Mutating a minibinder against a sugar phosphate isomerase/epimerase family protein from Alphaproteobacteria

Target sequence: MPPSAGLDPYQNNFFSFPGYAESKIGRIHQILDPVVRAAENMGITLVIENIQDVRPETRRAMVDGFGSQAIALSIDTGHAQLARRMSGAPPVADFITDAGAQLAHVHLQDVDGHADRHWAPGEGEIEWTAVFRALAACESDPHLVLELRDNADIPKGFRALSDLGVVI

Starting binder sequence: GPLYAFLELVDGKPRLVFSSGDRTLTFDLDDDDDDDDISLDVEDVDPDVVNYFVVPVRPDNDPSRRRIIVLRIDLDDDDQ

A model of the two together, with the target as the first chain:
């Protein structure tokens, strides 16, 4: 069982399928439903980030299944690009387009297709003009956050995007 | 008051905490079924805290009106 990214030291066992009645997504709904309800009451938006997703619609369907505006999607541009390079996922812009109105947050980072680099935009291979064209077409107002390995690189990343004319 | 969201480990098990002024809500995220695993990573995006660089896409984009809690949930076990 692989651990998730982040803070989980706990065992992860996805393969207990008594028929198909229980799935990981179903268990996520059971565990998170009270959290989603609390978020509705507190003015919080929960966002679910892609990790190694090859098909962007999988998390969108899971999120949509809650039937709530208090849970939405996040896209990490580097994760999407790696999934494209390593596993044949669609372009980063297509993850954004698929998320559409459910996209509330984006982690902006760049990669070279080989590892989760968290480089500044412009230092890797992501085609940022296409990414921002997709963002402009979304019917949501996502928070765009530079998530870089070195916070000192944030001004460089912003300058690269500004030079492309995609940010103010 | 300010809203806080974070994970803590209680006896090695994750607990999600929401705190807002005089309210604190906790959610135990480790179910008691040994054959299921929910892995979370939490990021509290507070637009009033300078640590996040928020870039507007449109002139009328106003992300300062929303508090974002980022969850990373592992869904990929049967394809990995």
């Amino acid at each position: 069982m692989p651990p998730s990214a982040g803070l989980d030291p706990y065992q992860n066992n996805f393969f207990s399928f008594p028929g198909y009645a229980e799935s990981k997504i179903g268990r996520i709904h059971q565990i998170l439903d009270p959290v989603v309800r609390a978020a509705e009451n507190m003015g919080i938006t929960l966002v679910i980030e892609n990790i190694q997703d090859v098909r962007p619609e999988t998390r969108r369907a899971m999120v949509d299944g809650f039937g709530s505006q208090a849970i939405a999607l996040s896209i990490d541009t580097g994760h999407a690009q790696l999934a494209r390079r390593m596993s044949g996922a669609p372009p980063v812009a297509d993850f954004i387009t698929d998320a559409g109105a459910q996209l509330a947050h984006v982690h902006l980072q760049d990669v070279d297709g080989h590892a989760d680099r968290h480089w500044a935009p412009g230092e890797g291979e992501i085609e940022w003009t296409a990414v921002f064209r997709a963002l402009a077409a979304c019917e949501s107002d996502p928070h765009l956050v530079l998530e870089l390995r070195d916070n000192a690189d944030i001004p460089k990343g912003f300058r690269a995007l500004s030079d492309l004319g995609v940010v103010i | 008051g300010p809203l806080y969201a974070f994970l803590e480990l209680v006896d090695g098990k994750p607990r999600l905490v929401f705190s807002s002024g005089d309210r604190t809500l906790t959610f135990d995220l480790d179910d008691d079924d040994d054959d299921d695993d929910i892995s979370l990573d939490v990021e509290d995006v507070d637009p009033d805290v300078v640590n996040y660089f928020v870039v507007p896409v449109r002139p009328d984009n106003d992300p300062s009106r929303r508090r974002i809690i980022v969850l990373r949930i592992d869904l990929d076990d049967d394809d990995q």

All structures and effects on binding described here are computed, and none comes from an experiment.

The first design mutates binder Val54 to Trp. Its predicted effect on complex formation is negligible. Neither version has a reliable placement on the target, so the larger side chain cannot be judged by its contacts. The starting binder remains the reference, the best design so far.

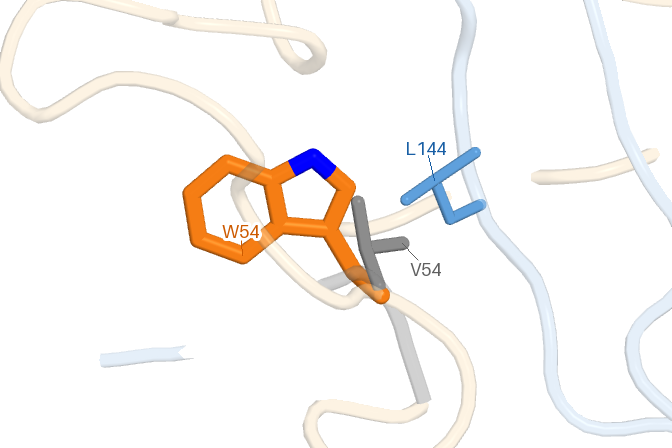
Val54 to Trp near target Leu144, with the old side chain in gray, the new one in orange and the target in blue. In every panel, a dashed line is a polar contact in that particular model; the text follows the consensus of the predictions, so the two can differ.

Introducing Lys13 to Trp, Pro14 to Phe and Asp78 to Glu into the binder decreases its predicted affinity. The first two put aromatic rings on a strand and the third lengthens an acidic loop residue. The binding mode is still uncertain, so contacts offer no explanation, and all three are dropped.

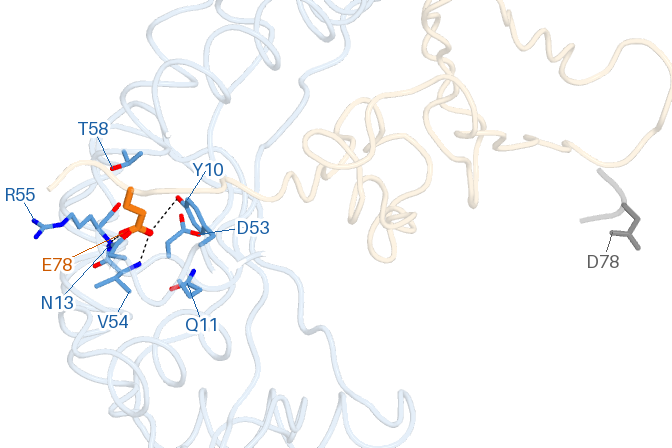
Asp78 to Glu near target Tyr10, Gln11, Asn13 and Arg55, with the old binder overlaid on the new pose.

With Leu7 to Phe, Leu29 to Arg and Glu43 to Arg, the binder is expected to hold the target more loosely than the reference does. Two loop positions become positive, but with no trustworthy pose the loss cannot be assigned to charge or to any one mutation. The reference stands.

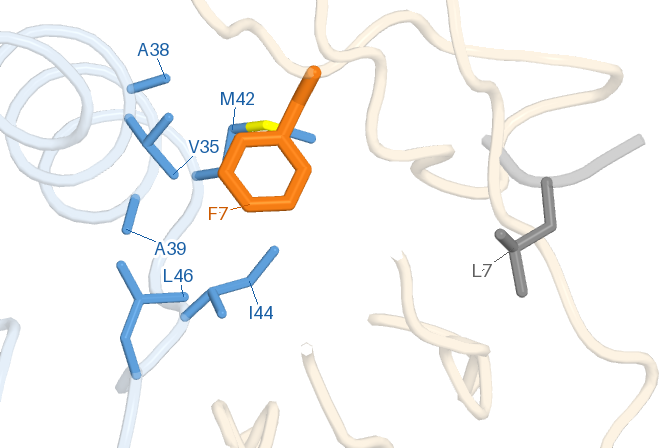
Leu7 to Phe near target Val35, Ala38, Met42 and Leu46, with the old binder overlaid on the new pose.

When Ser20 to Thr, Asp37 to Glu and Asp77 to His are introduced, the modelled complex is weaker. Again there is no well-defined interface from which to read a cause, and the mutations are discarded.

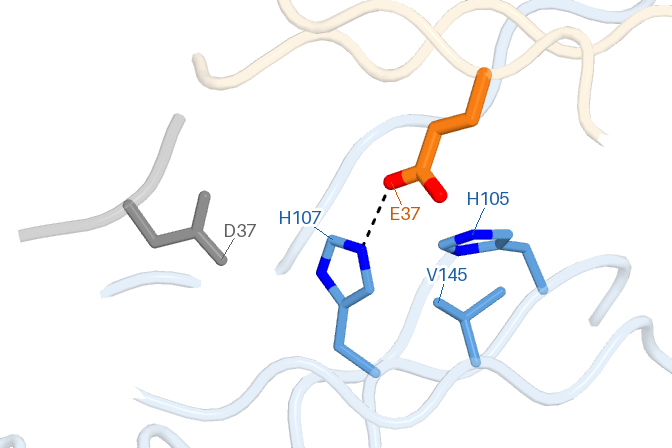
Asp37 to Glu near target His105, His107 and Val145, with the old binder overlaid on the new pose.

Relative to the reference, Val55 to Ala, Leu71 to Ile and Asp74 to Arg are predicted to favor complex formation. A definite pose now appears. Binder Ala55 pairs its backbone with target Leu146 and rests against target Ile154 and Phe158. On another binder strand, Ile71 forms backbone hydrogen bonds with target Val47 and Glu49 while its side chain meets target Leu46 and Ile48. Binder Arg74 makes a backbone hydrogen bond to target Lys24.

The binder thus pairs with target strands much as a β-sheet would. A small alanine may let the backbones approach, and β-branched isoleucine suits a strand, though neither is tested alone. This design becomes the reference.

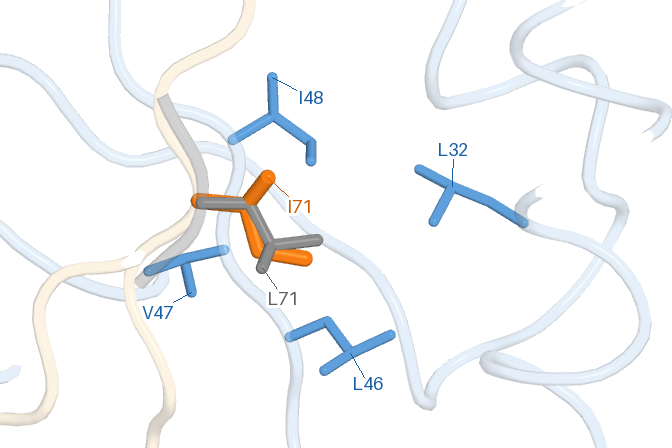
Leu71 to Ile with target Leu32, Leu46, Val47 and Ile48.

By prediction, binder Val54 to His makes binding stronger. Valine lies against target Val145 and Glu147, and histidine keeps these contacts while adding a hydrogen bond to Glu147. A polar ring plausibly suits this partly charged surface better. The pose also shifts: binder Ile38 and Leu40 reach target Arg27 and Leu32, while binder Arg74 leaves target Lys24 and contacts with target Arg59 disappear. The gain may therefore reflect the new seating as well. His54 is carried forward.

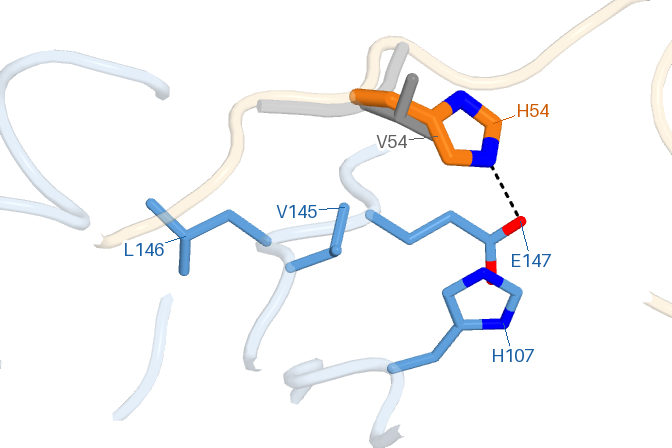
Val54 to His with target His107, Val145, Leu146 and Glu147.

The next design combines Arg23 to Gln and Asp44 to Thr, and the computed result is a gain in complex formation. Neither original residue has a stable target contact. Binder Gln23 only grazes target Met42, and Thr44 still has no partner. Nearby packing rearranges, with binder Leu16 meeting target Val35 and binder Phe18 moving from target Ala38 and Ala39 to Leu46. The direct contacts do not explain the gain, which may be indirect. Both mutations join the reference.

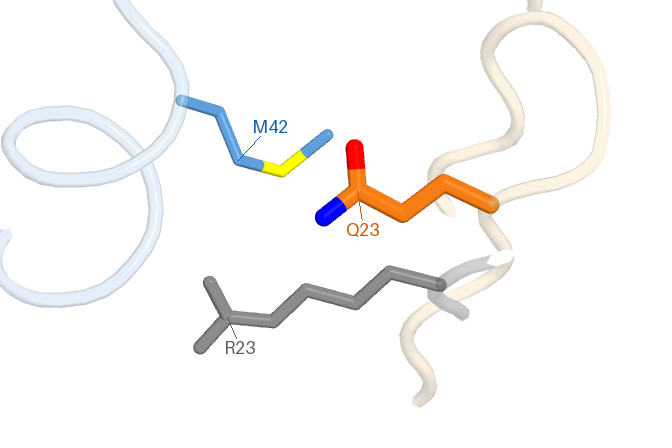
Arg23 to Gln beside target Met42.

Introducing Arg58 to Lys and Arg66 to Gln leaves the predicted affinity essentially unchanged. Binder Arg58 has a salt bridge with target Asp141 and touches target Ile168, whereas the shorter lysine only brushes target Val167. Binder Gln66 gives up the arginine's contact with target His143. These loop contacts appear to contribute little, and the reference is retained.

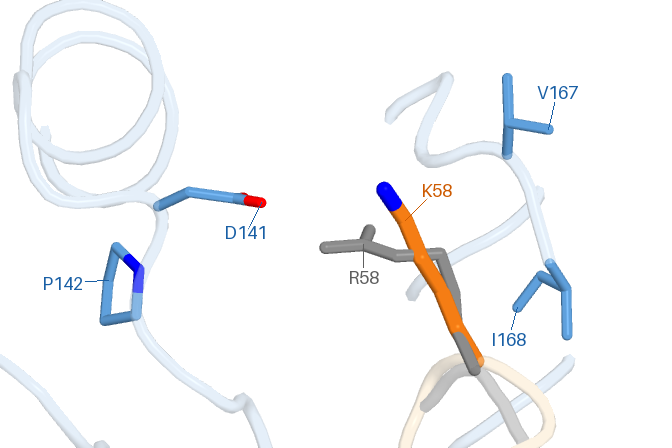
Arg58 to Lys with target Asp141, Pro142, Val167 and Ile168.

Once Ile38 to Glu, Phe53 to Gln and Arg58 to Met are made, the binder is expected to grip the target far more loosely. Binder Ile38 lies along target Lys24, Arg27 and Ile28, but glutamate keeps only Arg27 and forms no salt bridge with it. Binder Gln53 preserves the backbone bond to target Leu148 and most of the ring's contacts. Binder Met58 lacks the salt bridge to target Asp141, a loss already tolerated with lysine. Putting a charge against the helix's nonpolar surface at position 38 is a plausible cause, though it is not isolated. None of the three is kept.

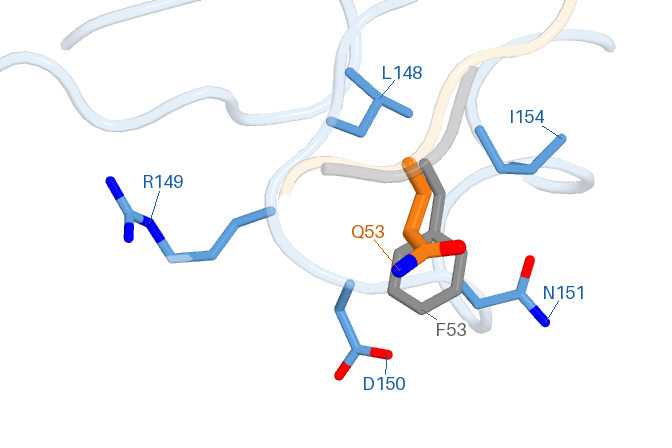
Phe53 to Gln with target Leu148, Arg149, Asp150, Asn151 and Ile154.

When Phe53 to Gly and Ile73 to Leu are introduced, the predicted complex is tighter. Binder Gly53 gives up the ring's packing against target Arg149, Asp150, Asn151 and Ile154, but retains the backbone bond to Leu148 and adds one to Asn151. Its neighbor Tyr52 also moves toward target Asn151. Binder Leu73 stays on target Ile28 and lets go of Ile48, while binder Leu40 makes contact with target Leu32. Glycine's flexibility may help the loop settle, although the credit could belong to either mutation. The pair becomes part of the reference.

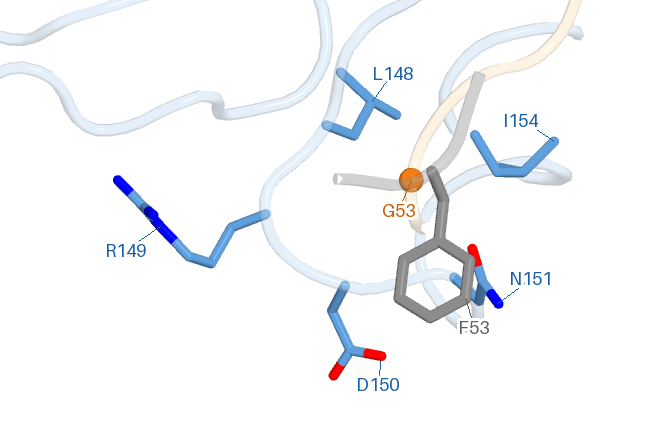
Phe53 to Gly with target Leu148, Arg149, Asp150, Asn151 and Ile154.

Relative to the reference, Glu43 to Ser with Asp79 to Leu is predicted to disfavor complex formation strongly. Binder Glu43 hydrogen-bonds to target His107, despite lying near the like charge of target Glu147. The shorter serine makes no lasting contact, and neither residue at binder position 79 engages the target. The pose shifts, and binder Tyr52 and Gly53 lose target Asn151. The His107 bond may hold the binder in position and be worth more than the repulsion costs. The reference is unchanged.

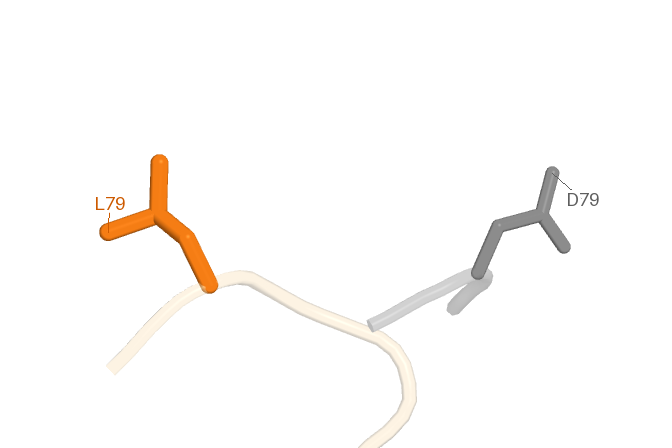
Asp79 to Leu, with the old binder overlaid on the new pose and no target residue near enough to draw.

In the model, Asp41 to Glu, Asn61 to Lys and Leu75 to Phe together make binding weaker. Binder position 41 has no steady partner either way. Binder Asn61 hydrogen-bonds to target His143 and the backbone of Leu144, and lysine loses both, perhaps because it cannot mimic the compact amide that both donates and accepts. Binder Phe75 trades target Tyr20 for Lys24 and Ile28. The lost Asn61 bonds are a likely but unproven cause, and the design is set aside.

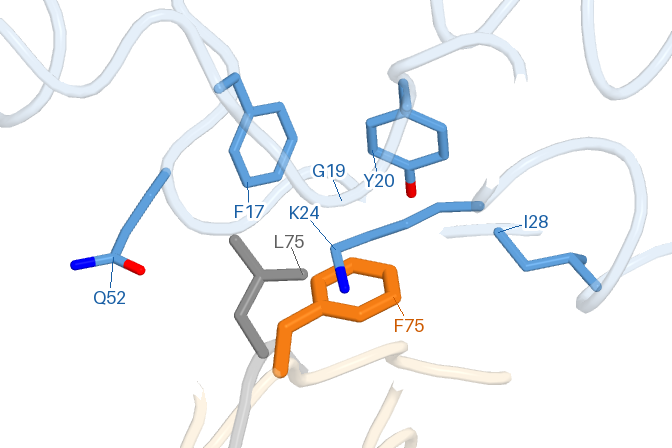
Leu75 to Phe with target Tyr20, Lys24 and Ile28 among the surrounding residues.

For Ser20 to Leu with Asp79 to Leu, the computed consequence is no appreciable difference in complex formation. Binder Leu20 packs against target Met42, which serine only skims, but binder Arg67 loses its hydrogen bond to the Met42 backbone, so the effects may cancel. Binder Leu79 again has no stable contact. Its apparent harmlessness here points to Glu43 to Ser as the source of the earlier large loss. Neither mutation is adopted.

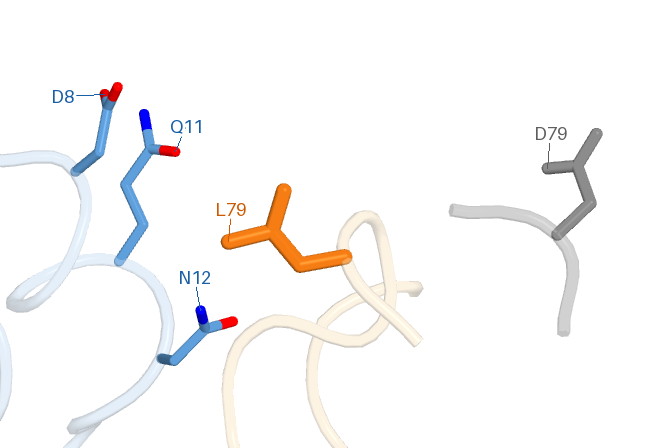
Asp79 to Leu near target Asp8, Gln11 and Asn12, with the old binder overlaid on the new pose.

Introducing Phe27 to Ile and Asp31 to Val decreases the predicted affinity. Binder Ile27 touches the same target residues as phenylalanine, namely Pro34, Val35 and Ala38, and binder Val31 adds a contact with target Ile31. Elsewhere, binder Tyr52 and Gly53 lose target Asn151. The smaller side chain may cover the helix less well, but the local contacts do not clearly account for the loss. The reference stays.

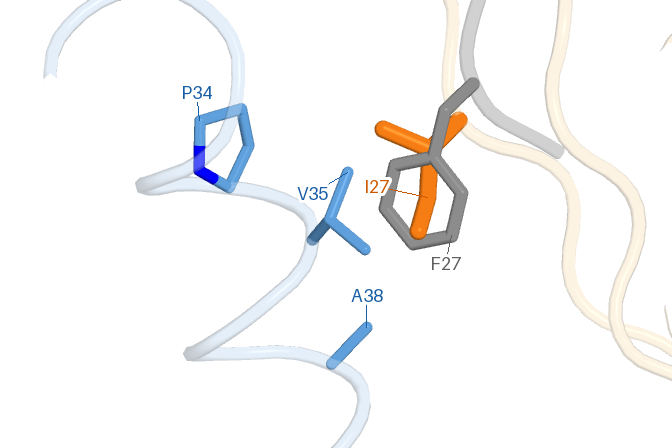
Phe27 to Ile with target Pro34, Val35 and Ala38.

With Pro56 to Gln and Arg67 to Tyr, the binder is expected to hold the target much more loosely. Binder Pro56 lightly touches target Leu144, Val145 and Phe158, and glutamine keeps none of these contacts. Binder Tyr67 retains backbone pairing with target Thr45 but loses the arginine's hydrogen bonds to the backbone of target Met42 and Gly43. These lie at a helix end, where exposed carbonyls suit a positive donor. The pose shifts, and either the lost bonds or the loss of proline's rigidity could be responsible. Both mutations are rejected.

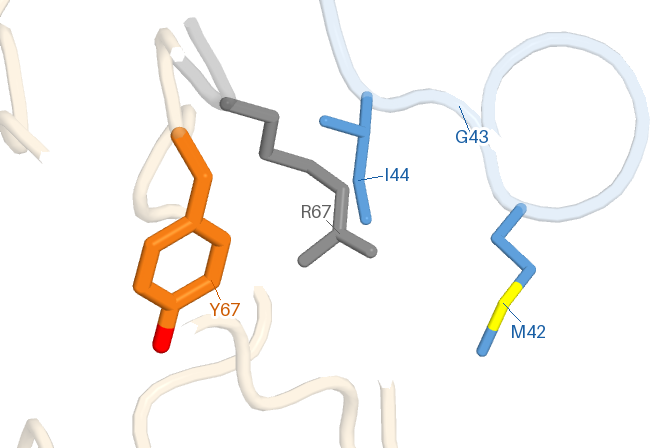
Arg67 to Tyr with target Met42, Gly43 and Ile44.

The best design overall carries Arg23 to Gln, Asp44 to Thr, Phe53 to Gly, Val54 to His, Val55 to Ala, Leu71 to Ile, Ile73 to Leu and Asp74 to Arg. It is predicted to bind far better than the starting binder, with a well-defined interface.

Its sequence: GPLYAFLELVDGKPRLVFSSGDQTLTFDLDDDDDDDDISLDVETVDPDVVNYGHAPVRPDNDPSRRRIIVIRLRLDDDDQ

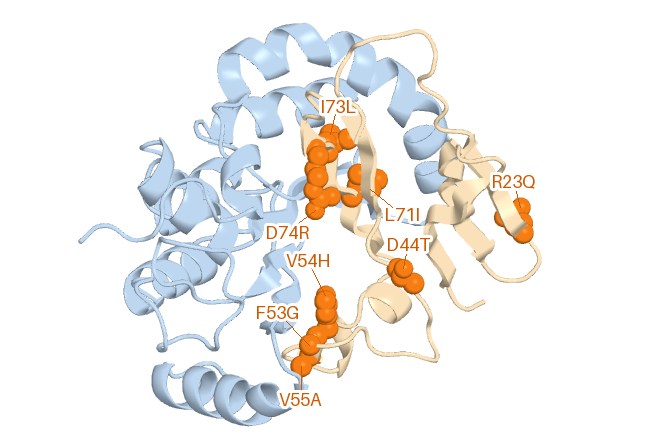
The whole complex, with the target in pale blue, the binder in pale orange and side chains that differ from the start as orange spheres.

The predictions favor a binder that pairs its backbone with two stretches of this target. Binder Arg67, Ile69 and Ile71 pair with target Thr45, Val47 and Glu49, while binder Gly53, Ala55 and Val57 pair with target Leu148, Leu146 and Leu144. The favored designs have small residues at binder positions 53 and 55, histidine at 54 and isoleucine at 71. Nonpolar binder side chains, notably Phe18, Leu25, Phe27, Ile38, Leu40 and Leu73, cover the target's helical surface from Ile28 to Met42.

The polar contacts that seem worth preserving join binder Glu43 to target His107, binder Asn61 to target His143 and Leu144, and binder Arg67 to the target backbone at Met42 and Gly43. The arginines at binder positions 58 and 66 look more replaceable, and extra nonpolar contact at 20 or 31 brings no evident benefit. Although these changes were only tested in combinations, the predictions argue against a charge at binder position 38, a shortened side chain at 43, a smaller one at 27, and replacement of Pro56, Asn61 or Arg67.